# Mutating a minibinder against an HPt domain-containing protein

The target is an HPt domain-containing protein from Colwelliaceae.

Target sequence: MANFNGIDFDVGVSNVLGDEALFKEILVMFYQDHYLDGDKLQSAIQEKDIDSVKHIVHTLKGVACSVGAIDLFEATKVFDLAVNDDKREDFDRLFSKLSPEINRVMKGIELLLDVS

Starting binder sequence: ALEVARIILYTIRNVPPSDGKYLLNLMARALAARLRGSEFHDRLKQFAAQIFNAGSDEELERILARFESFAERVQADLESQ

In silico complex, binder last:
Amino acid sequence: MANFNGIDFDVGVSNVLGDEALFKEILVMFYQDHYLDGDKLQSAIQEKDIDSVKHIVHTLKGVACSVGAIDLFEATKVFDLAVNDDKREDFDRLFSKLSPEINRVMKGIELLLDVS
Amino acid sequence: ALEVARIILYTIRNVPPSDGKYLLNLMARALAARLRGSEFHDRLKQFAAQIFNAGSDEELERILARFESFAERVQADLESQ
Repeated sequence: MANFNGIDFDVGVSNVLGDEALFKEILVMFYQDHYLDGDKLQSAIQEKDIDSVKHIVHTLKGVACSVGAIDLFEATKVFDLAVNDDKREDFDRLFSKLSPEINRVMKGIELLLDVS
Repeated sequence: ALEVARIILYTIRNVPPSDGKYLLNLMARALAARLRGSEFHDRLKQFAAQIFNAGSDEELERILARFESFAERVQADLESQ
């Protein structure tokens, strides 16, 4: 499966030399670390905690790239640029673009974990 | 363990540290879970924590160099058997 819920499995599996089971374990770790990031980011924006906004977006950009979540990566990249340029008036709009990509990826991993 | 060493070495050598540190952290934690009960488990957990806690790119590069040396020793030992 080349793409599943915004995750490019071919890219992800190639990063671990074809070990599909390892890539799935990596996705479990990614989920465990980041499944609340949408909620945390929304709260940080509402509370004007700009340091938290910067940290969450920058970290998620790096990990999204690492696991082959290209659409999530592009959305975090755009947001990260706006943080760096101090364009706080754009954060709500950018969150509306980023949040669906986070949710899509996390739902896909939940399905892979076969959790009820 | 030989496959673990090979994957780690490939990633360190082929991905820039700033891009690869998140993958290496995730990978080290997943691989440590596979190798529970071995000395590799403890070393992998240590490397994952060190990567996570690195405070600069220079510190990260030193950590990755030590991790690469560890993986090379593991690979060499297993291939000599």

All structures and binding outcomes here are predicted by computation, not measured.

## Variant 1

Problem: The starting binder is the first template. What does M27I, in its helix 2, do?

Solution: Affinity is expected to stay about level, so the template stands. Methionine lies against target I26, whereas isoleucine meets target V16, plausibly an even hydrophobic trade. Binder L26 also loses target F30, while binder E3 no longer sits near the like-charged target D19.

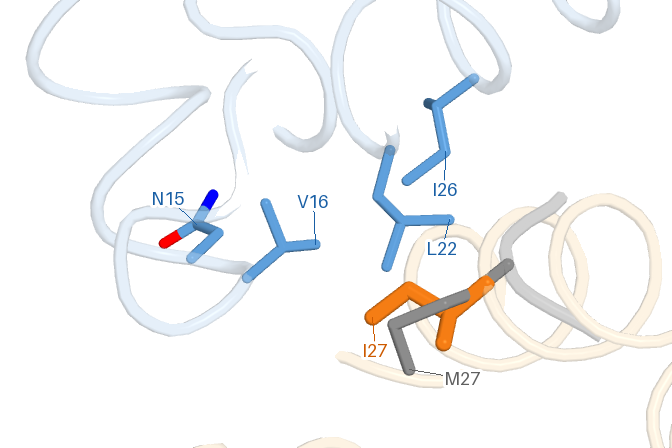
M27I with target N15, V16, L22 and I26, showing the old side chain in gray, the new in orange and target residues in blue. Each close-up shows one of several predicted models, with close polar atoms joined by dashes; some don't hold up in repeat predictions, and the text doesn't count them.

## Variant 2

Problem: What follows from pairing E3M in helix 1 with L31Q in helix 2?

Solution: The pair is expected to reduce affinity and is dropped. The variant has no reliable bound position. Removing the negative charge near target D19 looks harmless, while polar glutamine may weaken leucine's former contact with target L22, but neither mutation is tested alone.

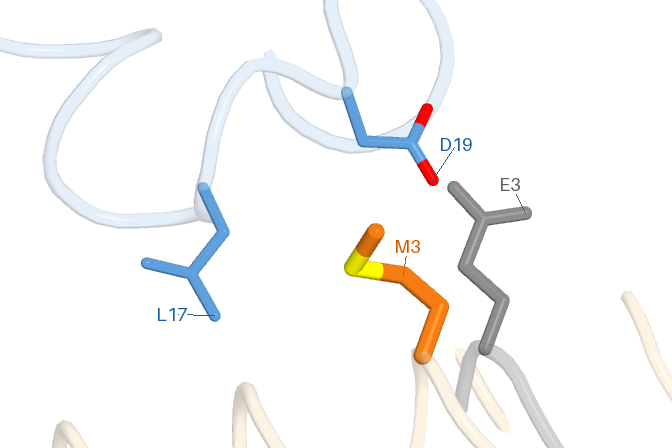
E3M with target L17 and D19.

## Variant 3

Problem: How do I7M in helix 1 and R29N in helix 2 fare?

Solution: Reduced affinity is expected, and the template stays. Binder I7 nestles among target V16, L17, D19 and L22, while binder R29 touches target M29 and forms a salt bridge with target D33. The new contacts are uncertain, but neutral asparagine cannot keep that bridge.

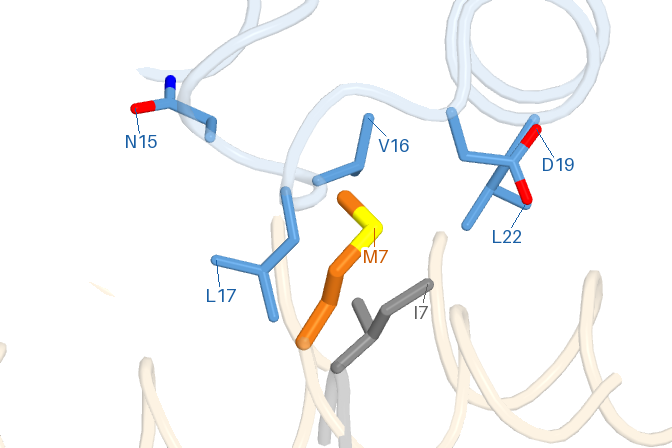
I7M overlaid on the template's pose, with target V16, L17, D19 and L22.

## Variant 4

Problem: What if R29N comes with R34I, also in helix 2?

Solution: This is expected to reduce affinity and is not kept. Binder R34 pairs with target D19 and E25 and leans on target L22. Losing both arginines removes the salt bridges to this acidic surface, which may explain why no convincing complex emerges.

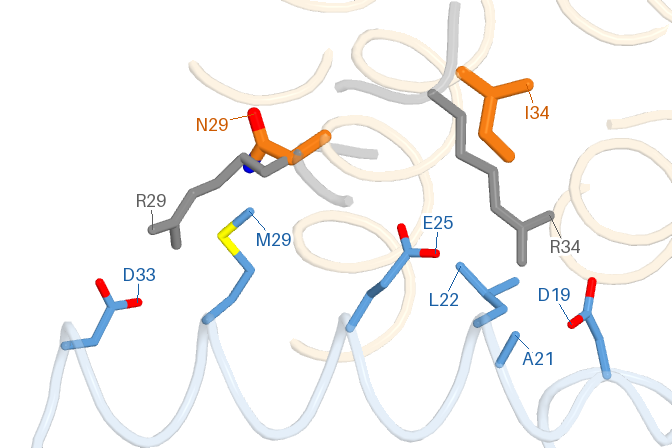
R34I and R29N overlaid on the template's pose, with target D19, L22, E25, M29 and D33.

## Variant 5

Problem: What is the effect of I7F with Y22G, in helix 2?

Solution: Expected affinity falls, so both are discarded. Binder Y22 covers target T59, G62 and V63; glycine removes that side chain and tends to loosen helices. Phenylalanine might also crowd target V16 and L17, though the binder cannot be placed reliably.

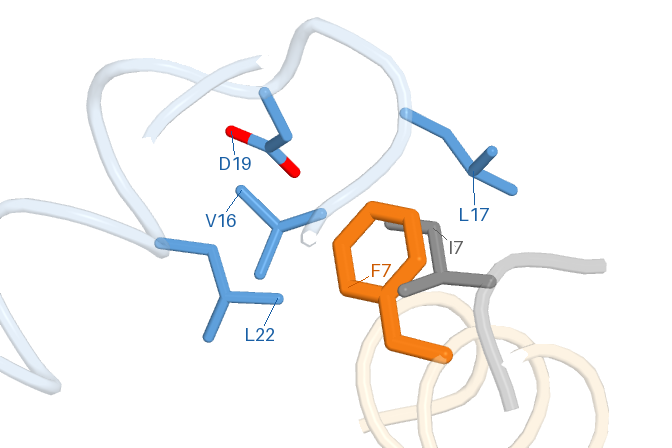
I7F with target V16, L17, D19 and L22.

## Variant 6

Problem: How does the binder respond to Y22S plus R29Y?

Solution: The mutations are expected to reduce affinity, leaving the template in place. The docking is unresolved, but serine is probably too small to cover target G62 and V63, and tyrosine offers target D33 no positive charge.

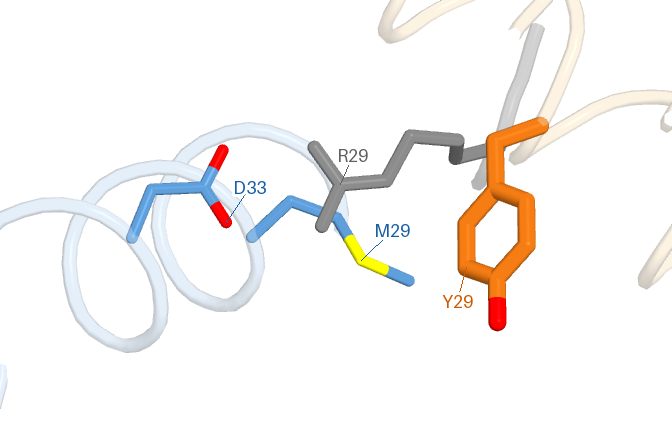
R29Y overlaid on the template's pose, with target M29 and D33.

## Variant 7

Problem: What do L23K and R29S, both in helix 2, do together?

Solution: They are expected to reduce affinity and are set aside. Binder L23 rests against target N15, I26 and S66. Lysine may bring a charge into that snug site, while serine gives up the bridge to target D33. No dependable pose distinguishes these explanations.

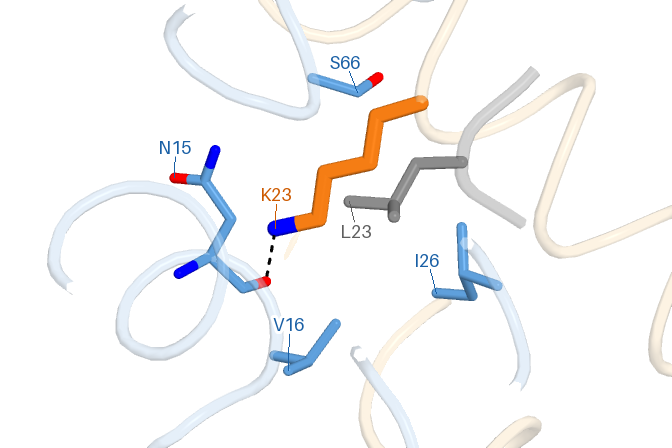
L23K with target N15, V16, I26 and S66.

## Variant 8

Problem: What about L23V alone?

Solution: Even this conservative mutation is expected to reduce affinity, so leucine stays. The binding geometry becomes uncertain. Valine is shorter and less suited to a helix, so it may fail to reach target N15, I26 and S66.

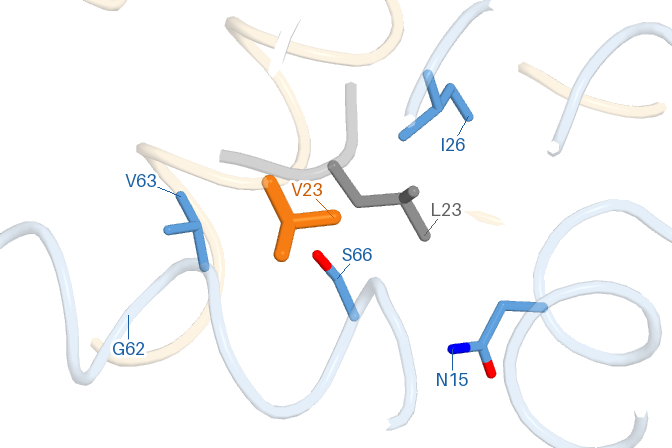
L23V with target N15, I26 and S66.

## Variant 9

Problem: How does L31Y compare with the template?

Solution: Reduced affinity is expected, and the mutation is dropped. Leucine touches target L22, whereas the tyrosine variant finds no clear pose. As with glutamine earlier, a more polar, differently shaped side chain may suit this spot poorly.

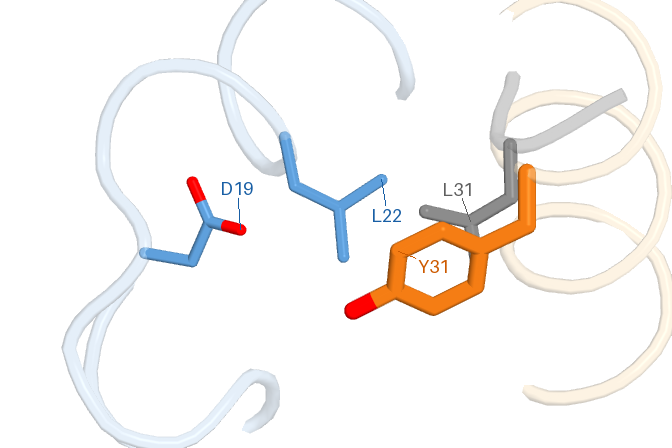
L31Y with target D19 and L22.

## Variant 10

Problem: What results from R43E in helix 3 and Q75R in helix 4?

Solution: The pair is expected to enhance affinity greatly, and this variant becomes the template. Neither position consistently touches the target, before or after. Elsewhere, binder V4 gains target L22 and binder F52 gains target T59, while binder I7, L26 and M27 lose target L22, F30 and I26, respectively. These shifts do not readily explain the gain. The altered charges may steady the binder's fold, but neither mutation can be credited separately.

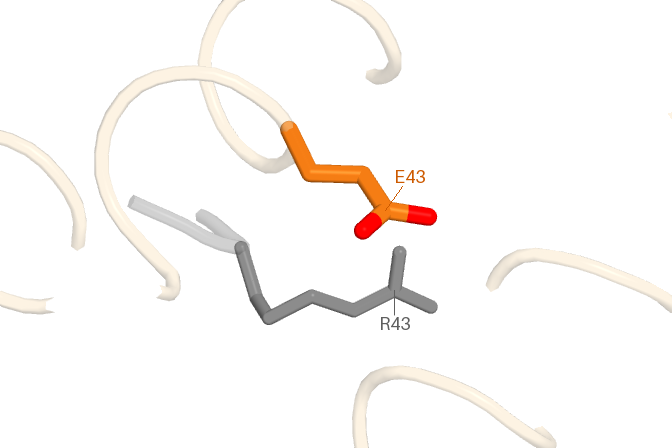
R43E, with no target residue near enough to draw.

## Variant 11

Problem: What does E3Y do to this template?

Solution: Little change in affinity is expected, so E3 remains. Glutamate only grazes target D19, and tyrosine settles against it. Apparently neither the added contact nor the removal of a like charge matters much here.

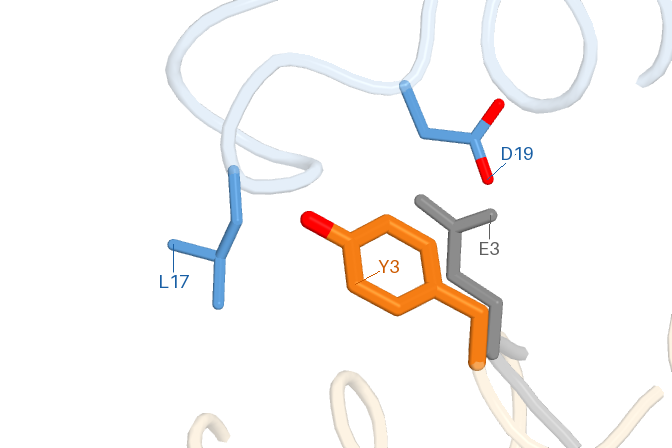
E3Y with target L17 and D19.

## Variant 12

Problem: How does Y22L fare?

Solution: It is expected to reduce affinity sharply and is rejected. Leucine still meets target G62 and V63, as tyrosine does, and binder L23 gains target I26. However, binder M27 loses target L22 and binder F52 loses target T59. A flat ring may lie better over the target's glycine, helping to seat the surrounding interface.

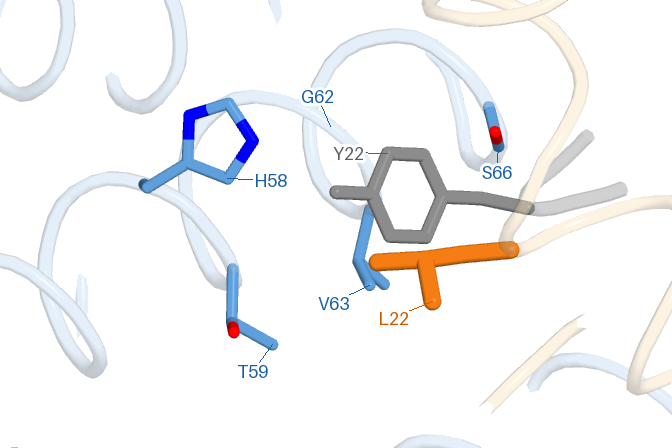
Y22L with target T59, G62 and V63.

## Variant 13

Problem: And Y22F?

Solution: Expected affinity is essentially unchanged, and tyrosine stays. Phenylalanine keeps target G62 and V63 and also reaches target T59. Set beside the leucine result, this suggests that the ring matters and its hydroxyl is dispensable.

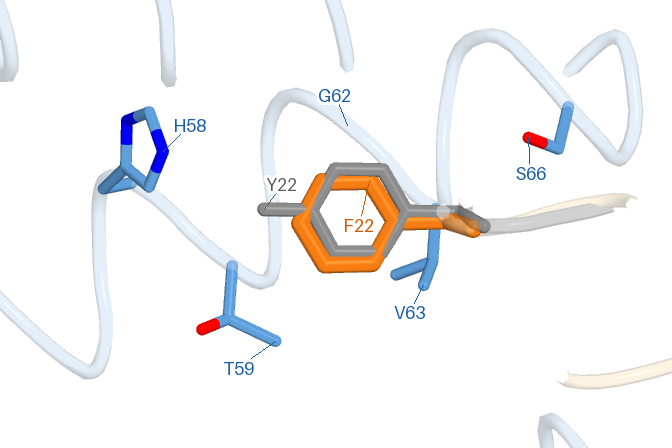
Y22F with target T59, G62 and V63.

## Variant 14

Problem: What happens with L26F in helix 2?

Solution: This mutation is expected to enhance affinity and joins the template. Leucine contacts target I26 and M29; phenylalanine keeps both and extends to target F30 and V63. The larger side chain probably fills this hydrophobic hollow between target helices more completely.

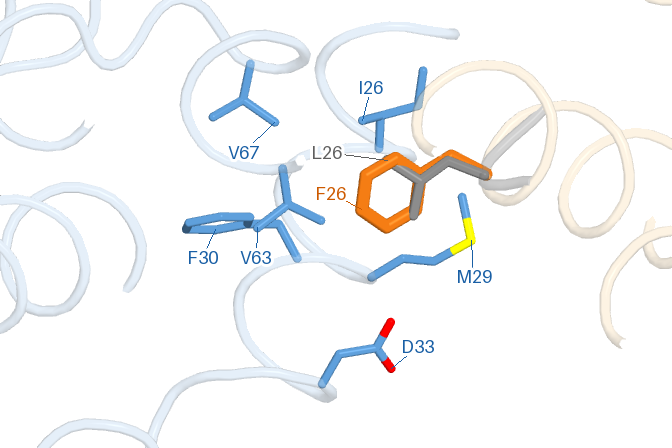
L26F with target I26, M29, F30 and V63.

## Variant 15

Problem: What comes of combining I7E and L23A?

Solution: A steep reduction in affinity is expected, so neither carries forward. In the template, binder I7 touches target V16 and L17, while binder L23 meets target N15 and makes a backbone hydrogen bond to target S66. The variant lacks a trustworthy pose. Glutamate likely suits the hydrophobic patch poorly, especially near target D19, and alanine offers less packing surface.

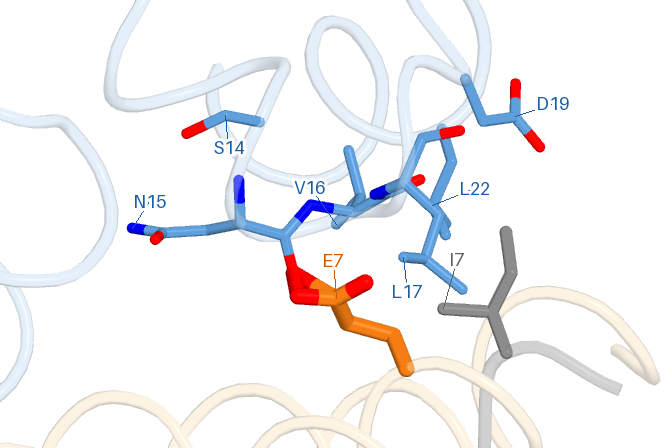
I7E with target V16, L17 and D19.

## Variant 16

Problem: How do Y22W and R34L perform together?

Solution: They are expected to reduce affinity greatly, and the template holds. Tryptophan may be too bulky for tyrosine's place on target T59, G62 and V63, and leucine cannot retain arginine's salt bridge to target E25. With the new contacts unresolved, either or both could be responsible.

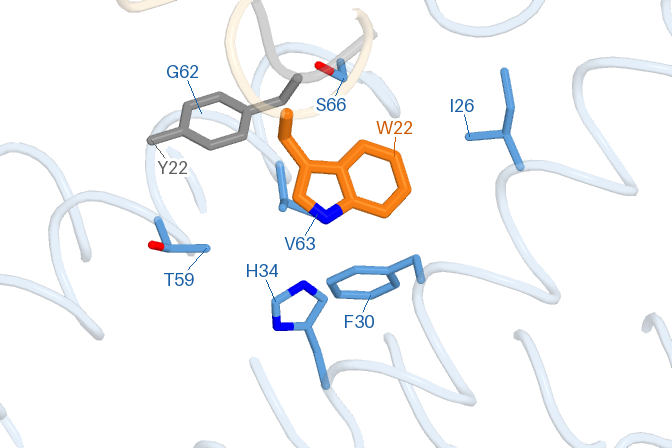
Y22W with target F30, T59, G62 and V63.

## Variant 17

Problem: What do Y10H and T11V, neighbours in helix 1, do?

Solution: Affinity is expected to remain similar, so neither is adopted. Histidine preserves tyrosine's contact with target L17. Threonine has no lasting target contact and valine merely brushes target N15, so the interface changes little.

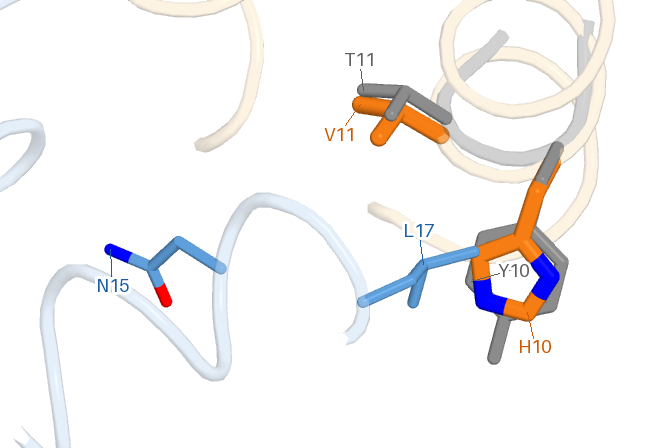
Y10H and T11V with target N15 and L17.

## The final design and what the target wants

The best design is variant 14, carrying L26F, R43E and Q75R. Together, these mutations are expected to enhance affinity greatly over the start.

Final sequence: ALEVARIILYTIRNVPPSDGKYLLNFMARALAARLRGSEFHDELKQFAAQIFNAGSDEELERILARFESFAERVRADLESQ

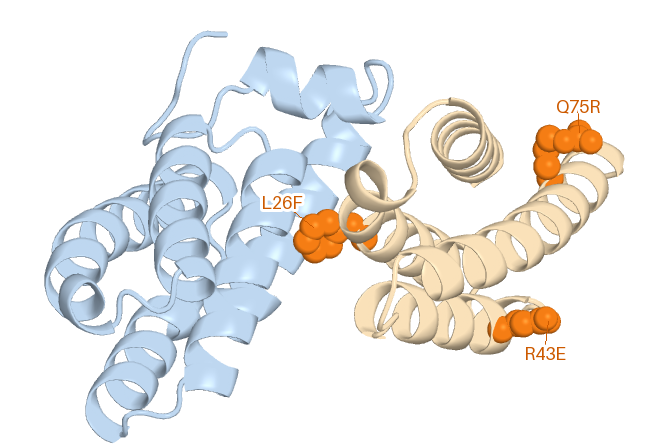
The final complex, with the target pale blue, the binder pale orange and side chains that differ from the start as orange spheres.

The predictions favor an interface centred on binder helix 2. Position 22 takes tyrosine or phenylalanine over target T59, G62 and V63, and position 26 prefers phenylalanine against target I26, M29, F30 and V63. Around them, the favored binder keeps L23 by target N15 and S66, and I7 on target V16 and L17. Binder R29 and R34 complement target D33 and E25, although the evidence for these arginines and I7 comes only from paired mutations.

Away from the interface, the predictions favor binder E43 and R75 together, and they tolerate some change at binder positions 3, 10, 11 and 27. They disfavor a nonaromatic residue at 22, a shorter one at 23 and tyrosine at 31, along with combinations that put charge at 7 or 23 or remove the bridging arginines.